# Fitting an antibody Fv to an ArnR1-like protein

Our target is an ArnR1-like winged helix-turn-helix domain-containing protein from Sulfolobaceae.

Target sequence: MTETVMGRKKRTRYEIIHDILSQCENGAKKTWLMYKANLSYELTNNYINRLVEKDLITSKDGLYYLTDKGKKLLELLKEYKEKKTALDKVTAQIKEIYGED

Starting Fv, numbered sequentially along each chain: VH: DVQLQESGPSLVKPSQTLSLTCSVTGDSVSRGHWSWIRKFPGNRLEYMGYVKANGDTYYNPSLKSRISITRDTSKNQYYLDLNSVTTEDTATYYCANGKLEYWGQGTLVTVSA VL: DIVLTQSPATLSVTPGNSVSLSCRASQSVIFVVHWYQQKSHESPRLLIKYADILSSGIPSRFRGRGRGTRFRLSINSVETEDFGMYFCQQDLNGRYTFGGGTKLEIK

A model of the two together, with the target as the first chain:
């Protein structure tokens, strides 16, 4: 599933979640998450609220931190991103040889 | 500083309802999950169920229509009712938070005529 | 329902030696397995969260690992206070089950 974000190549929802969680390892303000994840204010709020609800991040003193569950999900999301990148690379090679139909 | 303490009878007659109270300090029963677990003779643990912040419950299917878990936010307590007990319900009963990180001391309940 | 099978049922060890306890799930629980210690006349104590995260206050000689259906708890250089029962537990999708336990006893 691909979502439109500001400016660049569309990312899947899991890539966006990866980008948000990766910034929370040492605590992050909402405005920092918005900037680093390249999201509109409203999308940033929606993702943050859902991640808090799912006990993946927690808020303390205006900063968002990974929970233990969030840390483990981030490990899995890193695998997802690596495999997707590898898949995209192989897909490009197939297309180069096979060509267009 | 979360602390949980079970209270209730230590002896219950067969066919009666086993009723236990868990008193919580250092946290609110209006947040998170609140669990009941029991340990049978022979050291087997059984997860019995939980009650959520929104009032939703989960019950172990083996206890199905016999179990009820409720809470009282004004007293910061939650409760176990287990109906129609038999001698097979003799166990040490524990209350615990949803992450099973904080446990009560446990209370032995014997079901005997 | 997800069944957790622990092995061995009893493990005898001389203090100072290392041990590994097994927990096998009947279907994948990804990494949602936790480990508990229970000594005689005590409540269970959380040791390991989410397969490999050490709970607060737990000595570093305890280590968890695993993913999917196979999980292990290792105790490096067993100390006399480590003897007792060990349980694995899963709560994937909020449905909690416990393994049958492993008794760790002095050899």
């Amino acid at each position: 599933m691909t979502e439109t974000v500001m400016g660049r190549k569309k990312r899947t929802r899991y890539e966006i979640i990866h980008d948000i969680l990766s910034q929370c390892e040492n605590g992050a303000k909402k405005t920092w998450l918005m900037y680093k994840a390249n999201l509109s204010y409203e999308l940033t709020n929606n993702y943050i609220n859902r991640l808090v609800e799912k006990d993946l991040i927690t808020s303390k003193d205006g900063l968002y931190y990974l929970t233990d569950k969030g840390k483990k999900l981030l490990e899995l999301l890193k695998e997802y991103k690596e495999k997707k990148t590898a898949l995209d690379k192989v897909t490009a090679q197939i297309k180069e040889i096979y060509g267009e139909d | 500083d979360v602390q949980l303490q079970e209270s209730g009878p230590s002896l219950v007659k067969p066919s009666q309802t086993l009723s236990l109270t868990c008193s919580v300090t250092g946290d609110s029963v209006s947040r998170g999950h609140w669990s009941w677990i029991r340990k049978f003779p022979g050291n087997r643990l059984e997860y019995m169920g939980y009650v959520k912040a929104n009032g939703d419950t989960y019950y172990n299917p083996s206890l199905k229509s016999r179990i009820s878990i409720t809470r009282d936010t004004s007293k910061n307590q939650y409760y176990l009712d287990l109906n129609s007990v038999t001698t097979e319900d003799t166990a040490t009963y524990y209350c615990a938070n949803g992450k099973l990180e904080y446990w009560g001391q446990g209370t032995l309940v014997t079901v005997s005529a | 329902d997800i069944v957790l099978t622990q092995s061995p049922a009893t493990l005898s060890v001389t203090p100072g030696n290392s041990v590994s306890l097994s927990c096998r799930a009947s279907q994948s629980v990804i990494f949602v397995v936790h480990w508990y210690q229970q000594k005689s006349h005590e409540s269970p104590r959380l040791l390991i969260k989410y397969a490999d995260i050490l709970s607060s206050g737990i000595p570093s000689r305890f280590r968890g690992r695993g993913r999917g259906t196979r999980f292990r708890l290792s105790i490096n250089s067993v100390e006399t206070e480590d003897f007792g029962m060990y349980f694995c537990q899963q709560d994937l999708n909020g449905r909690y089950t416990f393994g049958g336990g492993t008794k760790l006893e002095i050899k």

Every structure here is predicted, and every outcome comes from comparing computed interface scores rather than from measurement.

## The VH loops and CDR-L2

Trial 1 makes VH K99→R, VL Y50→N and VL I53→Y, and is predicted to weaken binding sharply. In the starting design, our baseline, VH K99 forms a salt bridge with target D55. VL Y50 lies against target D68, K69 and K72, and VL I53 against D68 and K72. The variant cannot be placed reliably, perhaps because asparagine covers too little of the helix while the new tyrosine crowds it. We keep the baseline.

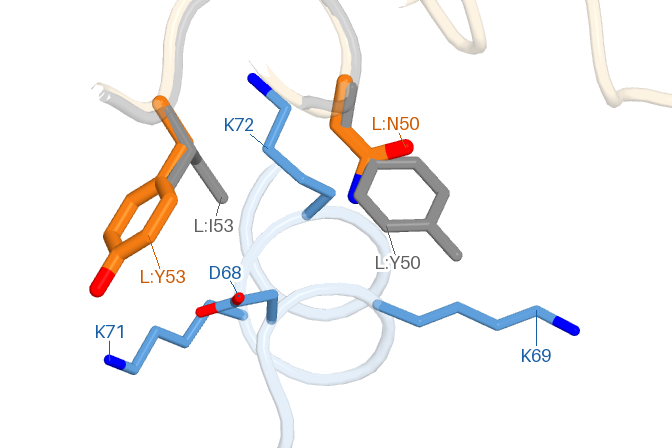
VL Y50→N and I53→Y laid onto the baseline pose near target D68, K69 and K72, with old side chains gray, new ones orange and target residues blue. Dashes in these pictures mark polar contacts in a single prediction; the text goes by what most predictions agree on, which may be fewer bonds.

Trial 2 combines VH A53→P, D56→N and E101→D, and comes out about level in the prediction. None of these positions holds a lasting contact with the target, before or after, which may explain the indifference. We do not carry these mutations forward.

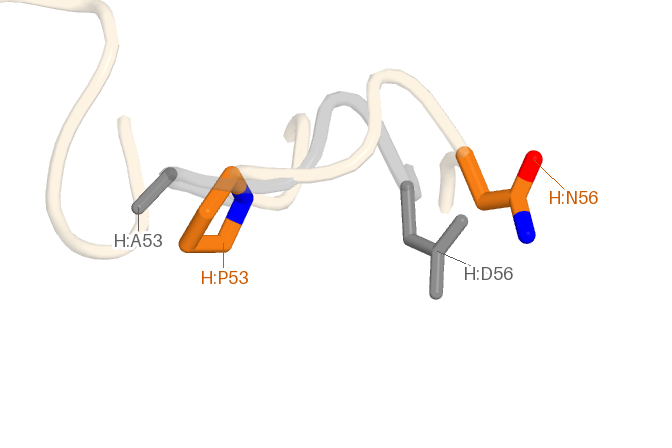
VH A53→P and D56→N, with no target residue near enough to draw.

## CDR-L1 and CDR-L2 along the target helix

In trial 3 we have VL I30→L, F31→I and I53→L, and a large predicted loss. In the baseline, VL I30 grazes target L76, while VL F31 rests on target K72 and L76. All three replacements are hydrophobic, yet no dependable binding mode emerges. Shape may matter here, since a branched side chain cannot reproduce the flat face of a ring.

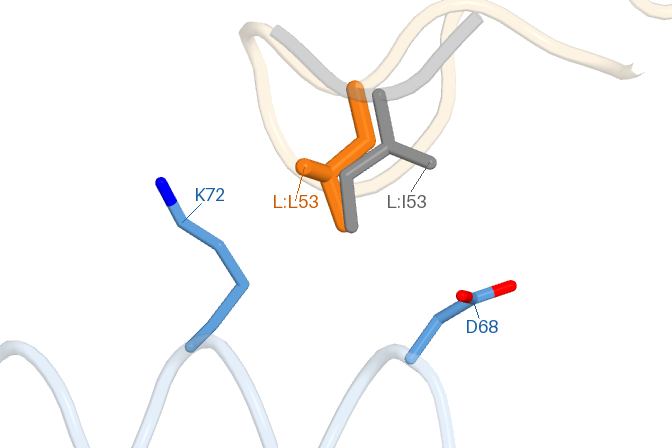
VL I53→L beside target D68 and K72.

Trial 4, with VL I30→A, F31→L and D52→T, is far inferior by the score. Along with the ring at VL 31, we remove the charge that lets VL D52 pair with target K72. That aspartate also sits near target E75, a like charge, but any relief from repulsion is apparently outweighed. Where the new side chains land is uncertain.

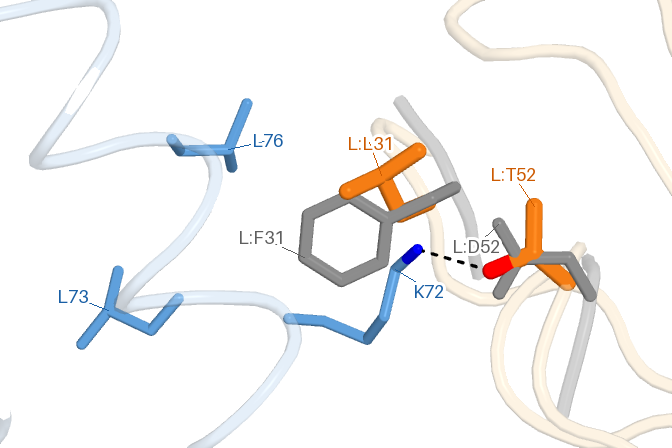
VL F31→L and D52→T with target K72, L73 and L76.

Trial 5 brings VL Y50→H, D52→N and I53→N. We expect a much weaker binder. Notice that all three original residues meet target K72, two through packing and one through charge. Lysine offers a hydrocarbon stem and a positive tip, and these polar replacements probably serve neither as well. The prediction settles on no clear arrangement.

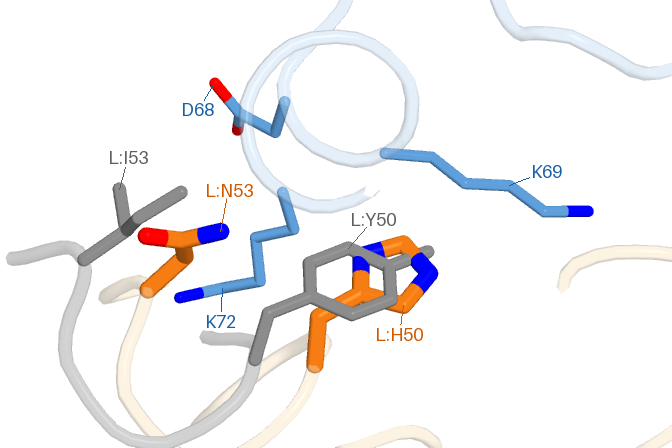
VL Y50→H and I53→N near target D68, K69 and K72.

Trial 6 tries VL V32→A, V33→L and L54→R, and falls far behind in the prediction. None of the original residues touches the target consistently, so contacts do not explain why the variant has no trustworthy placement. An indirect effect on the neighboring loop residues is possible.

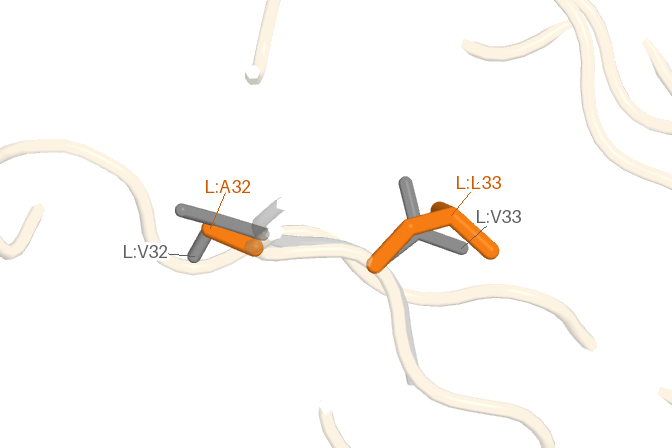
VL V32→A and V33→L overlaid on the baseline pose, with no target residue within drawing range.

For trial 7, the mutations are VL F31→Y, D52→Y and I53→V, and the predicted loss is large. Tyrosine at VL 52 cannot keep the salt bridge to target K72, valine offers less packing surface, and the ring beside target L76 acquires a hydroxyl. With the complex poorly defined, we cannot divide the blame.

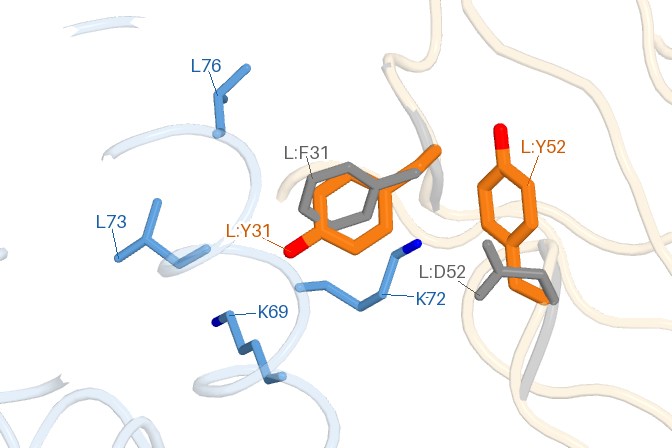
VL F31→Y and D52→Y on the baseline pose, with target K69, K72, L73 and L76.

Trial 8 repeats VL F31→Y and D52→Y, now with VL K49→H, and is expected to bind much more weakly. VL K49, a framework residue, pairs with target D68 in the baseline. Histidine is shorter and mostly neutral, so this variant probably gives up that bridge as well as the one to target K72. Its own contacts remain unresolved.

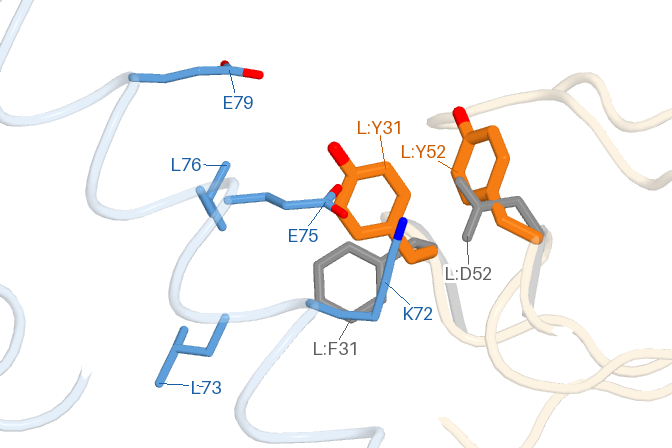
VL F31→Y and D52→Y superimposed on the baseline pose, with target K72, L73, E75, L76 and E79.

Trial 9 takes VL Y50→V, D52→Y and I53→A, and comes out far behind in the prediction. The side chains covering target D68 and K72 shrink, and the acid between them becomes a bulky neutral ring. No convincing complex results, which suggests that a ring at VL 52 cannot stand in for what is removed.

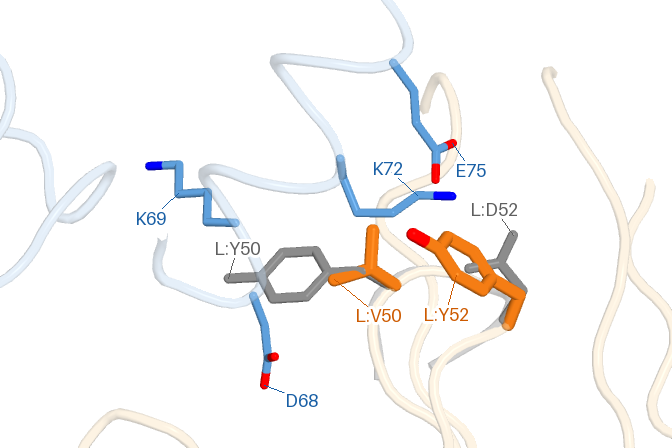
VL Y50→V and D52→Y on the baseline pose, beside target D68, K69, K72 and E75.

What about larger side chains? Trial 10 makes VL F31→W, D52→Y and I53→R, and is predicted to weaken binding greatly. We have no reliable new contacts to inspect. In the old geometry, though, arginine would bring positive charge toward target K72 just as that lysine loses its acidic partner, and tryptophan might crowd target L76.

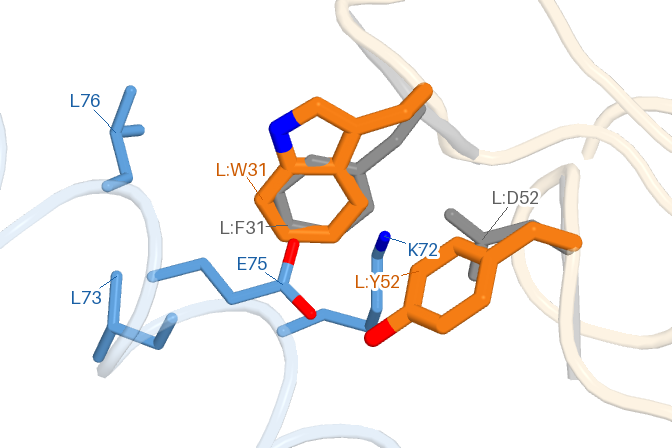
VL F31→W and D52→Y laid over the baseline pose, with target K72, L73, E75 and L76.

Trial 11 introduces VL F31→E, Y50→W and I53→Q. By the score, it is greatly inferior. All three packing residues change, and the Fv's position becomes uncertain. Glutamate might in principle attract target K72, but it seems a poor substitute for phenylalanine against the nonpolar target L76.

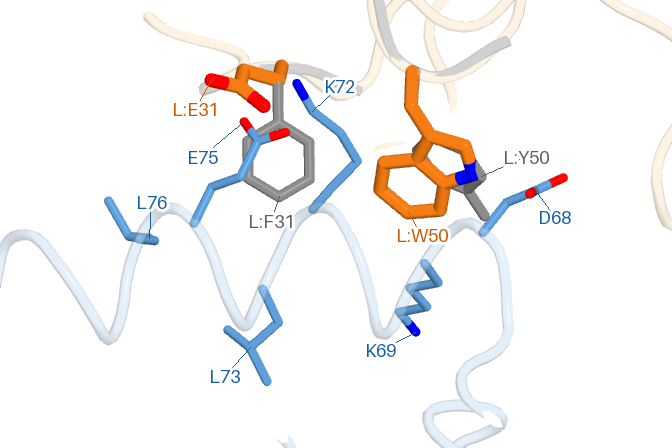
VL Y50→W and F31→E on the baseline pose, with target residues including D68, K69, K72 and L76.

With VL I30→F, K49→T and Y50→E, trial 12 gives a steep predicted loss. Consider target D68: it loses its lysine partner, and the ring beside it becomes another acid. Repulsion is a plausible reading, although the variant docks too uncertainly to confirm it. Our baseline is still the starting design.

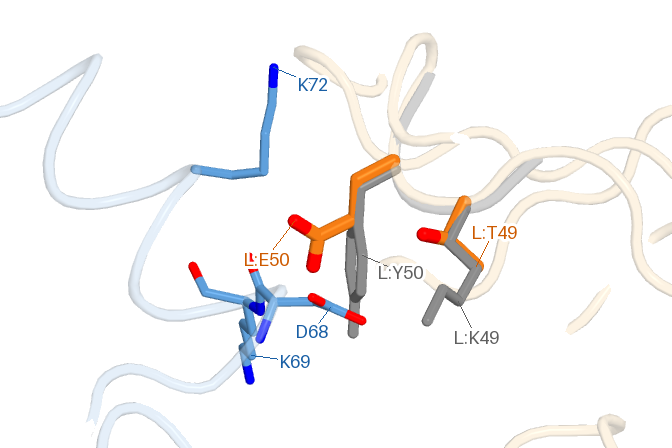
VL Y50→E and K49→T overlaid on the baseline pose, near target D68, K69 and K72.

## CDR-H3 together with CDR-L2

Trial 13 joins VH K99→H to VL Y50→Q and I53→N, and we expect a far weaker binder. Histidine is unlikely to sustain the salt bridge to target D55, while two amides replace the ring and hydrocarbon lying over target D68 and K72. Both patches may suffer, and the prediction offers no firm alternative.

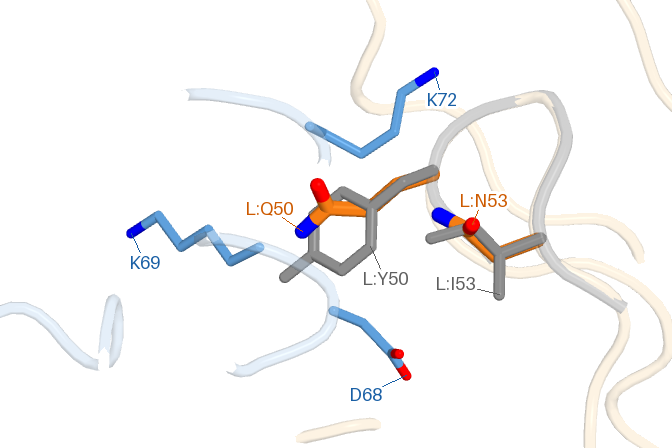
VL Y50→Q and I53→N on the baseline pose, with target D68, K69 and K72.

Trial 14 uses VH K99→V with VL Y50→F and I53→L. It is predicted to weaken binding, though less severely. This time we can read the contacts: VL F50 and L53 pack against the same target residues as their predecessors, while VH V99 loses the bridge to target D55. That missing bridge is the likeliest cost, but it is not tested alone. The baseline stays.

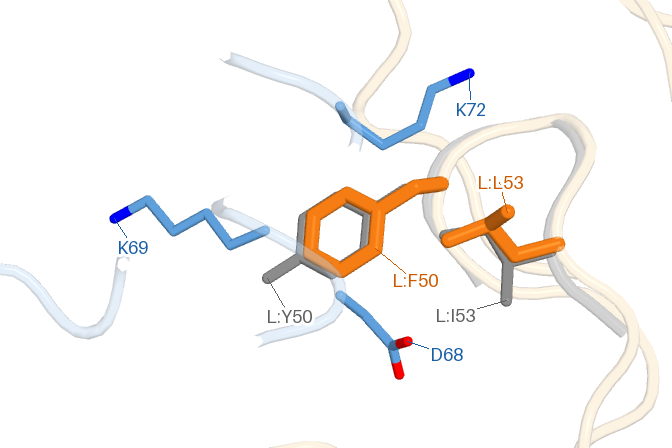
VL Y50→F and I53→L beside target D68, K69 and K72.

## The rim of the site and CDR-L3

Trial 15 makes VH V29→I, VL V33→L and VL D91→E, and is predicted to strengthen binding. None of the three engages the target steadily in either design. Elsewhere, however, VL F31 extends its packing to target L73. The mutations may adjust how that ring is presented, though we cannot credit any one of them. All three enter the baseline.

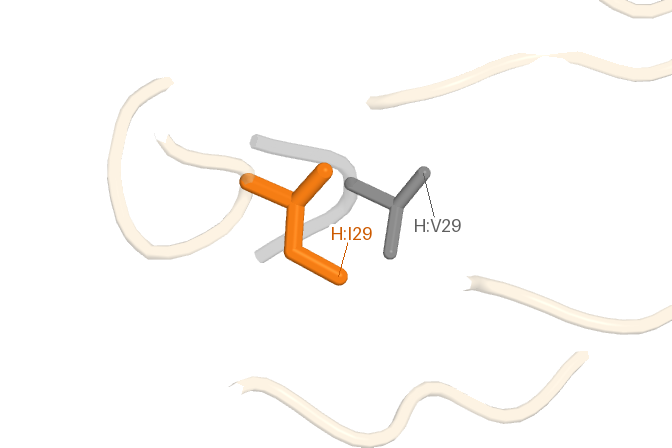
VH V29→I, with no target residue close enough to show.

Trial 16 adds VL I30→A, V32→L and L54→R, and comes out ahead in the prediction. VL A30 gives up a glancing contact with target L76, VL L32 now brushes target K69, and VL R54 makes no persistent contact. Meanwhile, VL R67 gains packing against target L76, and VL E91 forms a salt bridge with target K69. Perhaps the smaller alanine leaves room for that arginine. This becomes our baseline.

Recall that VL V33→L and L54→R also appear in trial 6. Their presence here casts suspicion on VL V32→A, although the surrounding sequences differ.

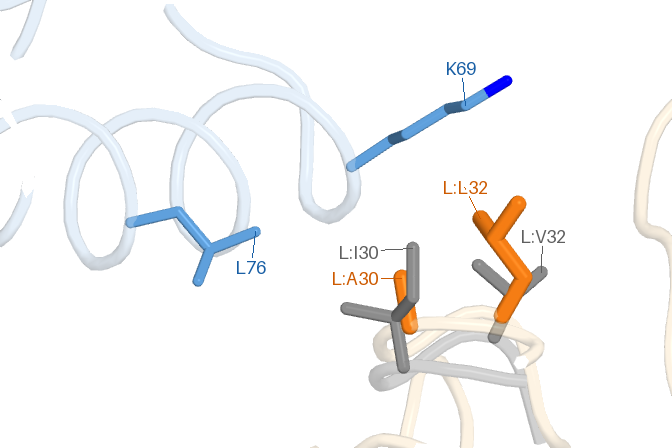
VL I30→A and V32→L with target K69 and L76.

Trial 17 combines VH A53→G with two reversions, VL A30→I and E91→D. The result is a predicted loss. VH 53 has no steady contact either way, and VL I30 recovers its light touch on target L76. VL D91, however, loses the bridge to target K69, plausibly because aspartate is one methylene shorter than glutamate. We retain the baseline.

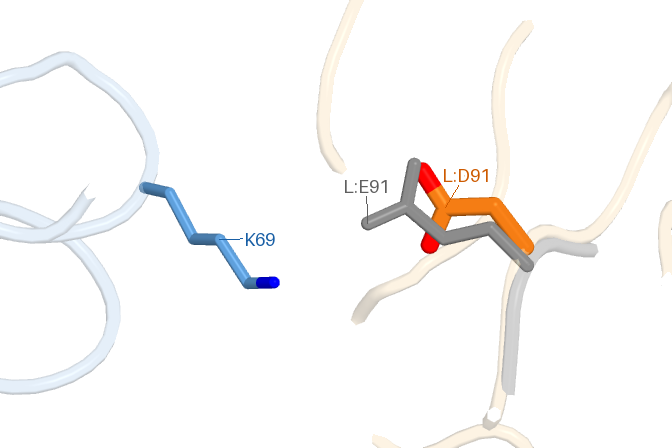
VL E91→D near target K69.

Trial 18 makes VL F31→Y, I53→Y and E91→W, and is far inferior by the score. Tryptophan removes the charge that pairs with target K69. The tyrosines add a hydroxyl near target L73 and L76, and bulk near target D68 and K72. Any of these could contribute, and the modelled complex is too uncertain to tell us which. None is kept.

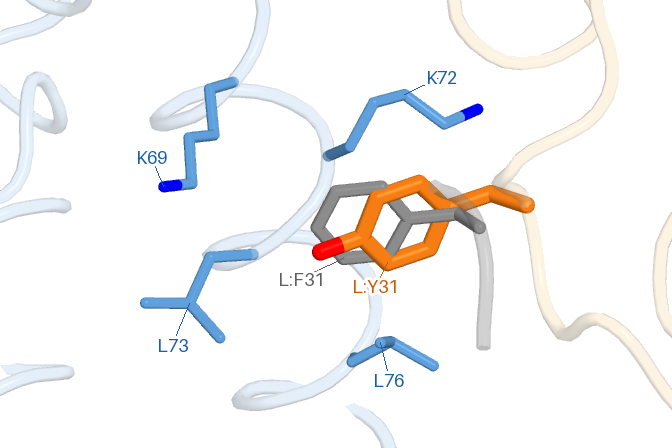
VL F31→Y with target K69, K72, L73 and L76.

## The whole interface

The best design is the one from trial 16, carrying VH V29→I and VL I30→A, V32→L, V33→L, L54→R and D91→E. It is expected to be a much stronger binder than the start, and its predicted interface is moderately confident.

Final sequence: VH: DVQLQESGPSLVKPSQTLSLTCSVTGDSISRGHWSWIRKFPGNRLEYMGYVKANGDTYYNPSLKSRISITRDTSKNQYYLDLNSVTTEDTATYYCANGKLEYWGQGTLVTVSA VL: DIVLTQSPATLSVTPGNSVSLSCRASQSVAFLLHWYQQKSHESPRLLIKYADIRSSGIPSRFRGRGRGTRFRLSINSVETEDFGMYFCQQELNGRYTFGGGTKLEIK

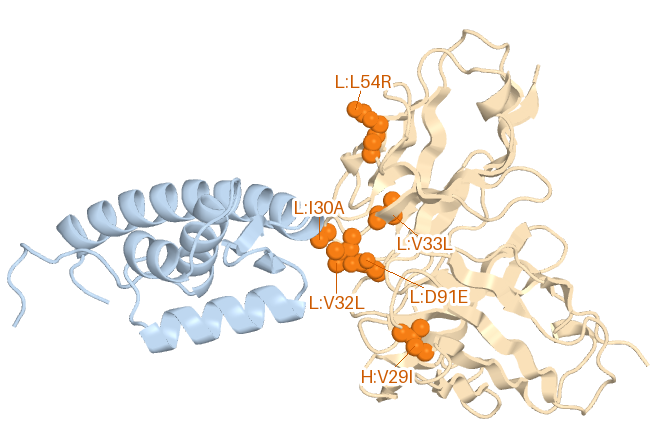
The final complex, with the target pale blue, the binder pale orange and side chains that differ from the start as orange spheres.

So what does this target want? The predictions favor close packing along its helix: phenylalanine at VL 31 against target K72, L73 and L76, tyrosine at VL 50 over target D68, K69 and K72, and isoleucine alongside at VL 53. Phenylalanine at VL 50 and leucine at VL 53 preserve those contacts, with no demonstrated benefit.

Around that patch, the predictions favor complementary charges. VH K99 meets target D55, VL K49 meets target D68, and VL R67, never mutated here, meets target E79. VL D52 pairs with target K72 despite the nearby target E75, and VL 91 appears to need the reach of glutamate for target K69.

They disfavor combinations that strip these charges or make the packing residues much smaller, bulkier or more polar. Because the mutations come in threes, each preference remains an inference. Both predicted gains, though, leave the main contact residues intact and change the positions around them.